Side-chain changes in a minibinder against UPF0102 protein CO048_01930

The target was UPF0102 protein CO048_01930 from Candidatus Roizmanbacteria, or possibly one domain of it: MTNQAIGRGGETIAKNYLINQGFTVLHKNYRTKGGEIDIIAKKEKTIYFIEVKTRYDDTKGKPYEAVDKRKVIHLQRAANFFLLKNPAKDYKLKIGVISILLEKKEIRFYEDLSWSS

The starting design was a 71-residue minibinder: MKKHITLEEFFKISDKETRKAIAYLLGAAVLYGKGTEEEYKEYKDIVGDDLAKEALEELEKEYKEYKKENQ

Predicted structure:
Amino acid sequence: MTNQAIGRGGETIAKNYLINQGFTVLHKNYRTKGGEIDIIAKKEKTIYFIEVKTRYDDTKGKPYEAVDKRKVIHLQRAANFFLLKNPAKDYKLKIGVISILLEKKEIRFYEDLSWSS
Amino acid sequence: MKKHITLEEFFKISDKETRKAIAYLLGAAVLYGKGTEEEYKEYKDIVGDDLAKEALEELEKEYKEYKKENQ
Repeated sequence: MTNQAIGRGGETIAKNYLINQGFTVLHKNYRTKGGEIDIIAKKEKTIYFIEVKTRYDDTKGKPYEAVDKRKVIHLQRAANFFLLKNPAKDYKLKIGVISILLEKKEIRFYEDLSWSS
Repeated sequence: MKKHITLEEFFKISDKETRKAIAYLLGAAVLYGKGTEEEYKEYKDIVGDDLAKEALEELEKEYKEYKKENQ
């Protein structure tokens, strides 16, 4: 079972979830030289830079997890690049996480993660 | 408004592509987990027998290819 197939399935689910919640999906798999963002979406006057995580549950499978601070740095770099190309004056900016929990069979959205300027 | 939703609830309102993704991921969880008869039954009740069969066949095919590459 490959991480790529699991990741693609999770991103498909997350994108459809966001659309059903009234978000506009601006980008999927937004890639820059400095990093990548799984989903960029907006709702009202807020732009969300979203990481999608697919997990079995409390049993940690090492191939499924990003345990490295570098992922956070890469997310911030890609988000800054997006904002240079797509100015978003007067928008709130948030980092969000969508967790897909396979044992519990749940989708959870953590939308209140802070973005420091 | 809801901060979370079950995959069963979401499956019912999802398009075909998303339903296939849910069936694939839940199927992987059954095969990768304990794989009890009750877990298989619950899985099939959520996604339907047809999608479950399709997903499990795909997953078993990928597992066989994985084993060949790592011999």

The site comprised a target helix bearing A5, I6, G9, T12, I13, N16 and Y17, a strand running through K105, I107 and F109, and the loop residues M1, Y56 and L102. The binder paired its N-terminal strand with that strand and laid its second helix along the target helix. All structures and effects on binding described here are a model's predictions, plausible but unmeasured. Each variant was built on and compared with the template, the leading design at that point.

1. Changing L to F at position 7, in the binder's first helix, lowered predicted affinity. Leucine had rested against target K105 and I107, with a backbone hydrogen bond to K105. Phenylalanine preserved these interactions and also reached I13 and I100. The added contacts do not explain the loss, though the ring may have fitted the space less comfortably.

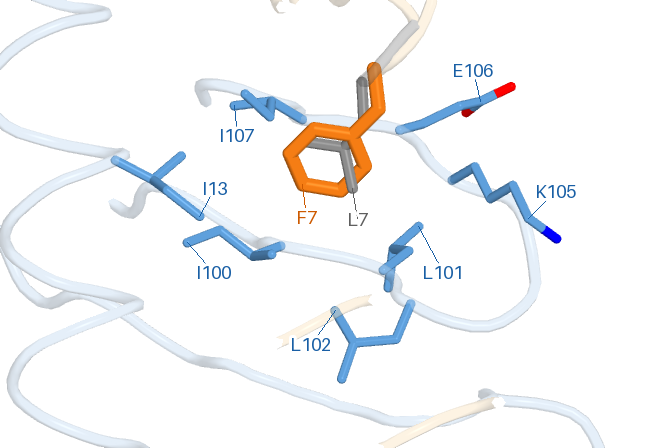
L to F at position 7 near target I13, I100, K105 and I107, with the old side chain gray, the new one orange and target residues blue. Each close-up shows one of several predicted models, with close polar atoms joined by dashes; the description keeps to bonds found in a majority of the models.

2. With G to F at position 33, in the second helix, predicted affinity was essentially unchanged. Glycine had made no lasting contact, whereas the ring lay against target Y56. This aromatic contact brought no evident benefit, and the starting design remained the template.

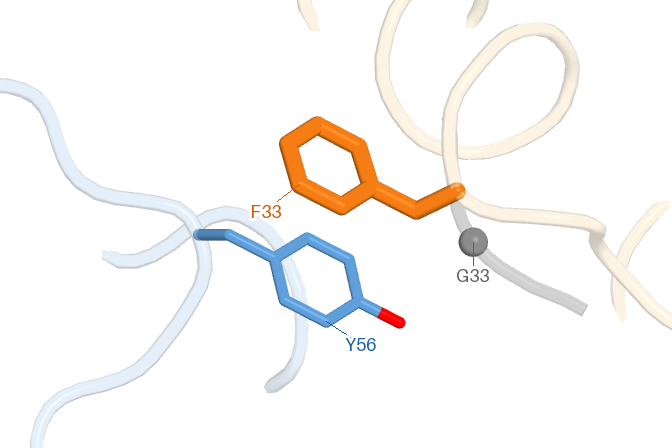
G to F at position 33, with target Y56.

3. Predicted affinity fell after the change of Y to G at position 24. Tyrosine had covered target A5 from the second helix, and glycine left no contact there. Both the lost nonpolar cover and glycine's weak preference for helices could have contributed.

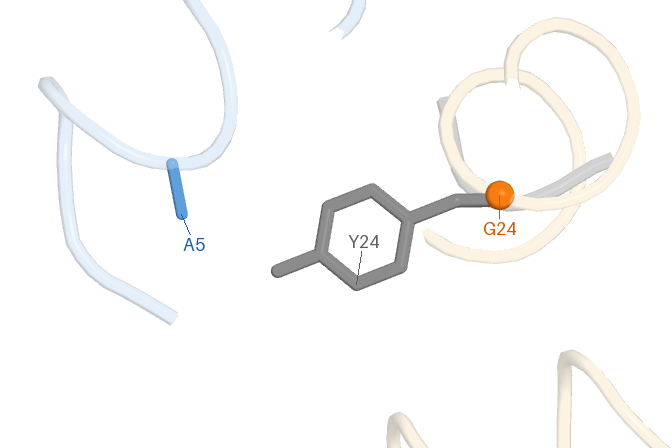
Y to G at position 24, with target A5.

4. Two changes, G to T at position 33 and E to I at position 58, together raised predicted affinity. Threonine met target Y56, which glycine had not. Position 58, in the fourth helix, had no persistent target contact with either residue, so any effect there was presumably indirect. Neither change was tested alone, and phenylalanine had already reached Y56 without a gain. This variant became the template.

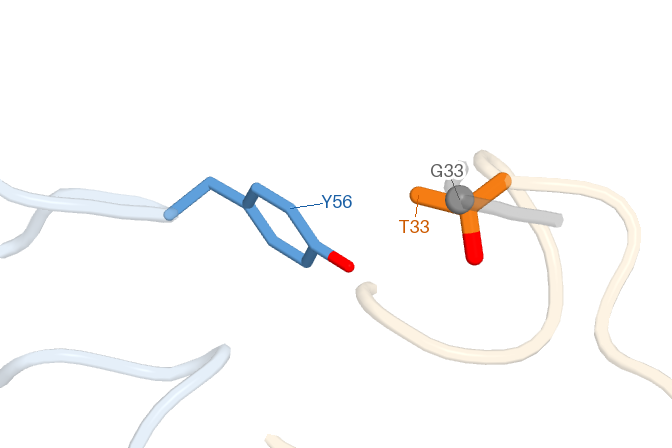
G to T at position 33, with target Y56.

5. The change of L to F at position 26, in the second helix, caused a large fall in predicted affinity. Both side chains leaned on target K105, whose long aliphatic stem offers a nonpolar surface. Binder E42 came into closer contact with that lysine, but I46 lost touch with it, L7 with target I100, and A21 with target G9. The bulkier ring probably disturbed the surrounding fit.

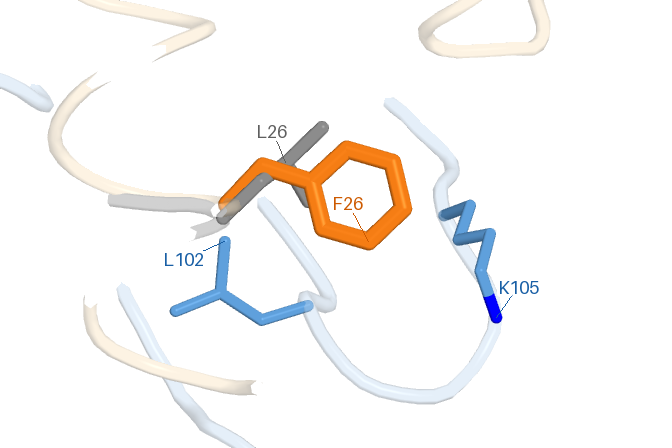
L to F at position 26, with target L102 and K105.

6. When L to E at position 25 was combined with E to M at position 42, predicted affinity fell. Leucine had nestled among target I6, G9, I13 and L102. Glutamate left I6 and hydrogen-bonded to the target backbone from G7 to G10, while methionine, in the third helix, gave up the salt bridge to target K105. Binder Y24 shifted from target A5 to R8, binder E62 formed a salt bridge with R8, and binder T18 lost its contact with I13. The new polar interactions apparently did not offset a charge in a nonpolar patch, the missing K105 bridge, or both.

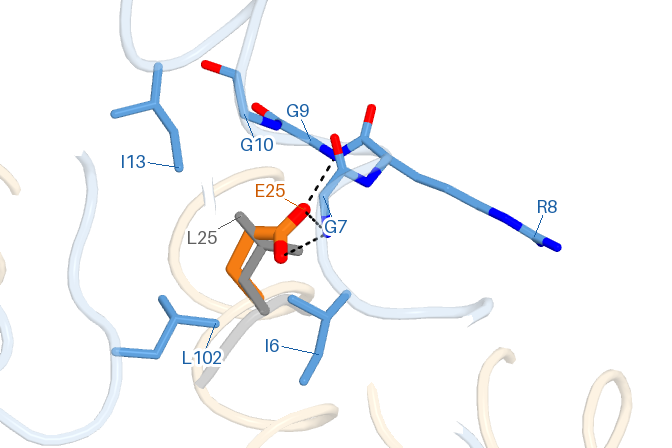
L to E at position 25, with target I6, G7, R8, G9, G10, I13 and L102.

7. Changing Y to F at position 32 made little difference to predicted affinity. Either ring, near the end of the second helix, sat against target M1, suggesting that the hydroxyl was dispensable in this template. Tyrosine was retained.

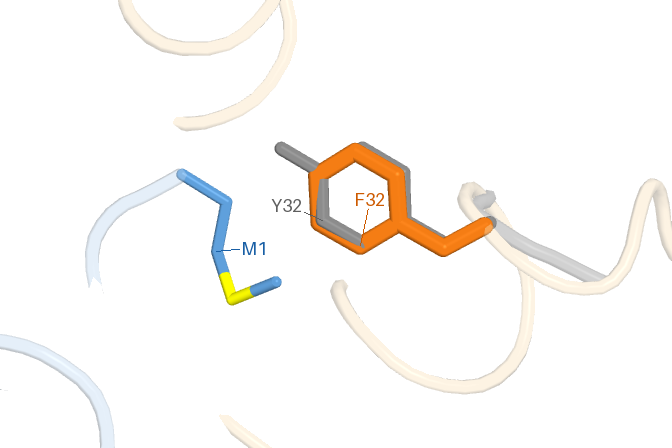
Y to F at position 32, with target M1.

8. A to L at position 23 reduced predicted affinity. Neither residue engaged the target, yet binder L7, Y24 and L25 lost their contacts with target I100, A5 and L102, respectively. Binder Y32 gained a hydrogen bond to the M1 backbone, and E42 pressed against target K105. The larger side chain may have displaced the second helix by crowding the binder itself.

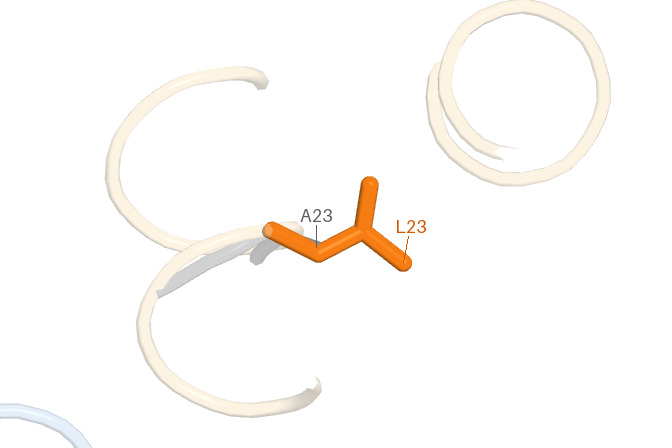
A to L at position 23, with no target residue near enough to be drawn.

9. Predicted affinity dropped sharply with L to V at position 7 and E to P at position 17. Valine kept the backbone hydrogen bond to target K105 and touched K105 and E106, but no longer reached I100 or I107. Proline, early in the second helix, only grazed target T12, against which glutamate had rested. Binder L26 also parted from K105. The shorter side chain at 7 and the rigid backbone at 17 were both plausible causes.

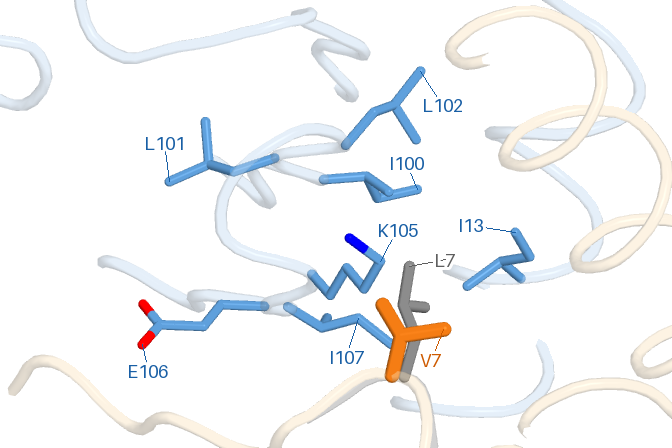
L to V at position 7, with nearby target residues including I100, K105, E106 and I107.

10. The change of S to A at position 14, in the loop before the second helix, raised predicted affinity. Serine in this template made only marginal contact with target N16, as did alanine. The differences lay elsewhere: binder D15 gained a backbone hydrogen bond to N16, A28 met target M1, and Y32 hydrogen-bonded to the M1 backbone, while L7 lost touch with I100. Alanine may have let the loop and helix settle more favorably. This variant was carried forward as the template.

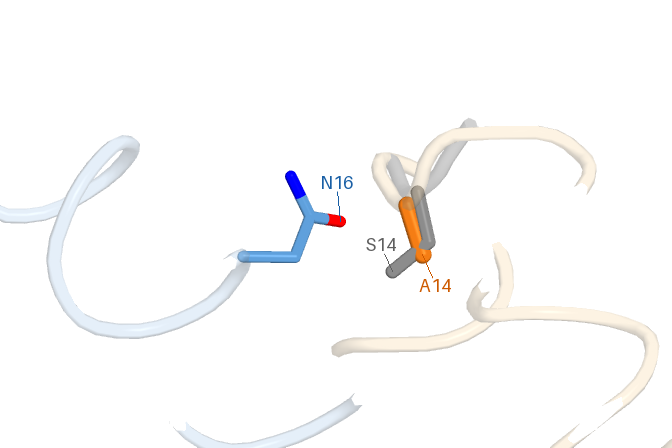
S to A at position 14, with target N16.

11. Pairing K to R at position 2 with L to W at position 25 produced a steep fall in predicted affinity. In the binder's strand, arginine behaved like lysine, lying against target Y110 and near the like charge of R108. Tryptophan kept leucine's contacts with target I6, G9 and L102, extended to G10, I13, T54 and I100, and hydrogen-bonded to the I6 backbone. However, binder A21 lost G9, and Y32 lost its hydrogen bond to M1. The indole may have wedged the helices apart, although its effect was not isolated.

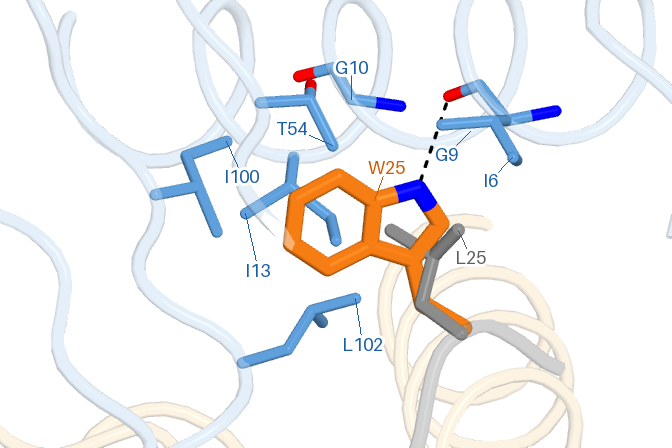
L to W at position 25, with target I6, G9, G10, I13, T54, I100 and L102.

12. E to K at position 39 left predicted affinity about level. This third-helix position stayed clear of the target with either residue, consistent with its tolerance of a charge reversal. The template was kept.

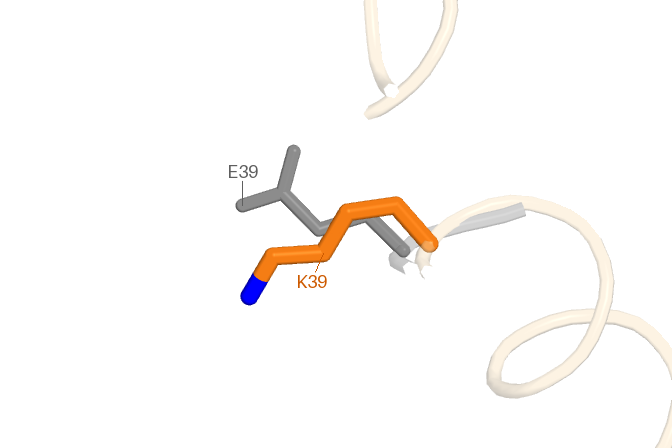
E to K at position 39, with no target residue within drawing range.

13. Predicted affinity also held steady with K to L at position 16, at the start of the second helix. Neither side chain had a stable contact with the target. Neighboring D15 lost a hydrogen bond to target N16 at no apparent cost, and the change was not adopted.

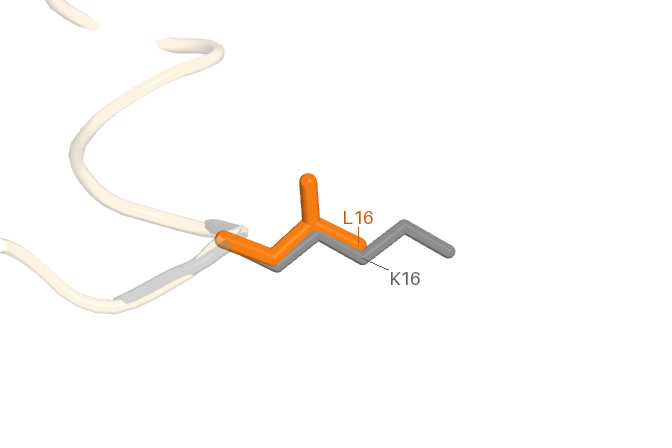
K to L at position 16, where no target residue was close enough to show.

14. With A to M at position 14 and Y to L at position 32, predicted affinity fell substantially. Methionine lay against target N16 and N20, where alanine had only brushed N16. Binder F10 lost its contact with N20, and D15 its hydrogen bonding to N16. Leucine still touched target M1 but lacked tyrosine's hydrogen bond to its backbone. Crowding at the loop, loss of the ring at 32, or both could have been responsible.

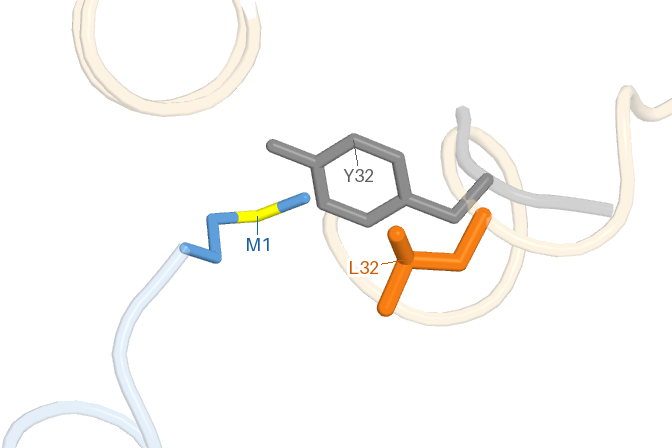
Y to L at position 32, with target M1.

15. Changing H to N at position 4 had no appreciable effect on predicted affinity. Both residues lay alongside target R108. The strands paired through backbone hydrogen bonds from binder K3 and I5, which probably made this side chain less critical. Histidine stayed in the template.

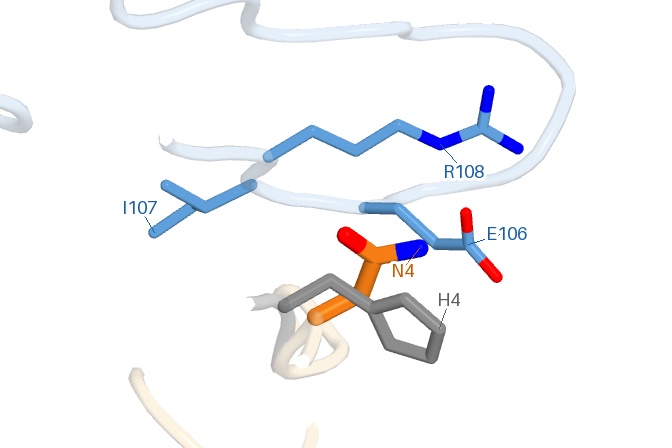
H to N at position 4, with target E106, I107 and R108.

16. A large fall in predicted affinity followed L to N at position 26. Leucine had been seated against target K105, whereas asparagine merely skimmed K105 and L102. Taken with variant 5, this suggested that the position needed both nonpolar character and a close match in shape.

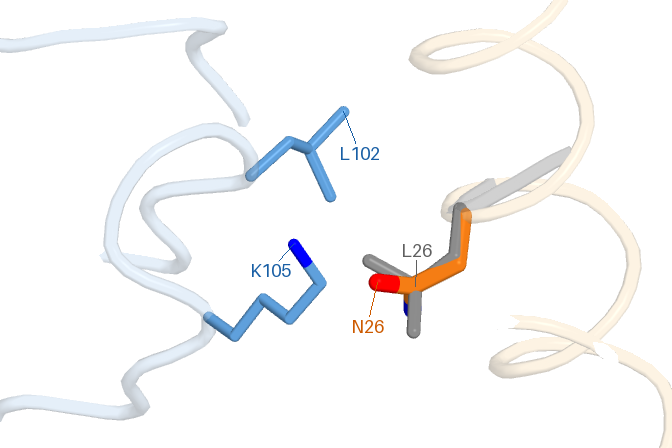
L to N at position 26, with target L102 and K105.

17. Together, A to N at position 21 and L to M at position 26 lowered predicted affinity. Asparagine faced target G9, T12 and I13, as alanine had, and methionine maintained contact with K105, but the salt bridge from binder E42 to K105 disappeared. A polar amide may have suited the tight space between the helices poorly, or methionine may have repositioned the lysine. The template was left unchanged.

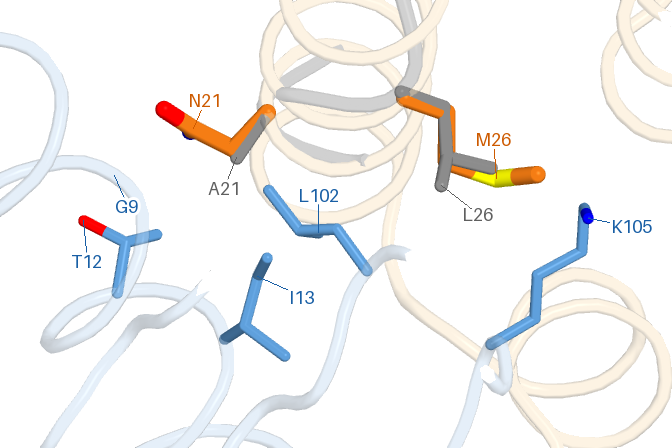
A to N at position 21 and L to M at position 26, with target G9, T12, I13, L102 and K105.

The best design overall was variant 10, carrying S to A at position 14, G to T at position 33 and E to I at position 58. Its interface was modelled with confidence, and its predicted affinity was far above that of the starting design.

Final sequence: MKKHITLEEFFKIADKETRKAIAYLLGAAVLYTKGTEEEYKEYKDIVGDDLAKEALEILEKEYKEYKKENQ

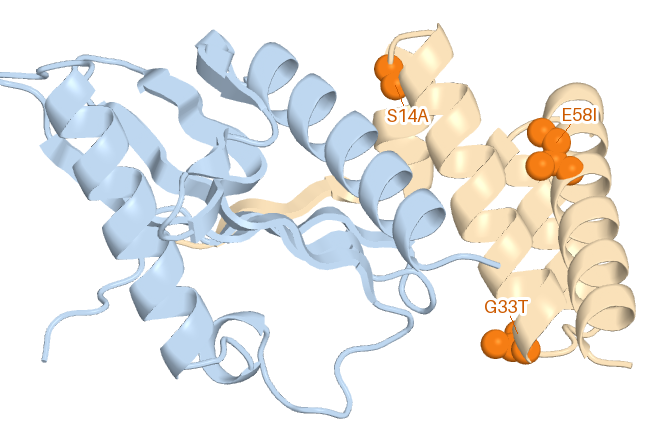
The final complex, with the target pale blue, the binder pale orange and side chains that differ from the start shown as orange spheres.

For this target, the predictions favored a closely fitted, largely nonpolar face beside a paired strand. Binder K3, I5 and L7 hydrogen-bonded through their backbones to target F109, I107 and K105, while F10, T18 and I22 gathered around target I13. These features and the salt bridge from K3 to target E111 were modelled in the final design, but of these residues only L7 was varied.

Leucine was preferred at position 7, against target K105 and I107, and at position 26, against K105. Evidence from paired changes also favored leucine at 25, facing I6, G9 and L102, alanine at 21 against the target helix, and glutamate at 42 to pair with K105. Tyrosine suited position 24 over target A5, either tyrosine or phenylalanine served at 32 beside M1, and alanine did best at 14 and 23. Threonine at 33 and isoleucine at 58 were supported only as a pair, while positions 4, 16 and 39 tolerated the changes tried. The predictions argued against extra bulk or polarity at the leucine positions and against removing the ring at 24, and a wider set of contacts was no guarantee of higher predicted affinity.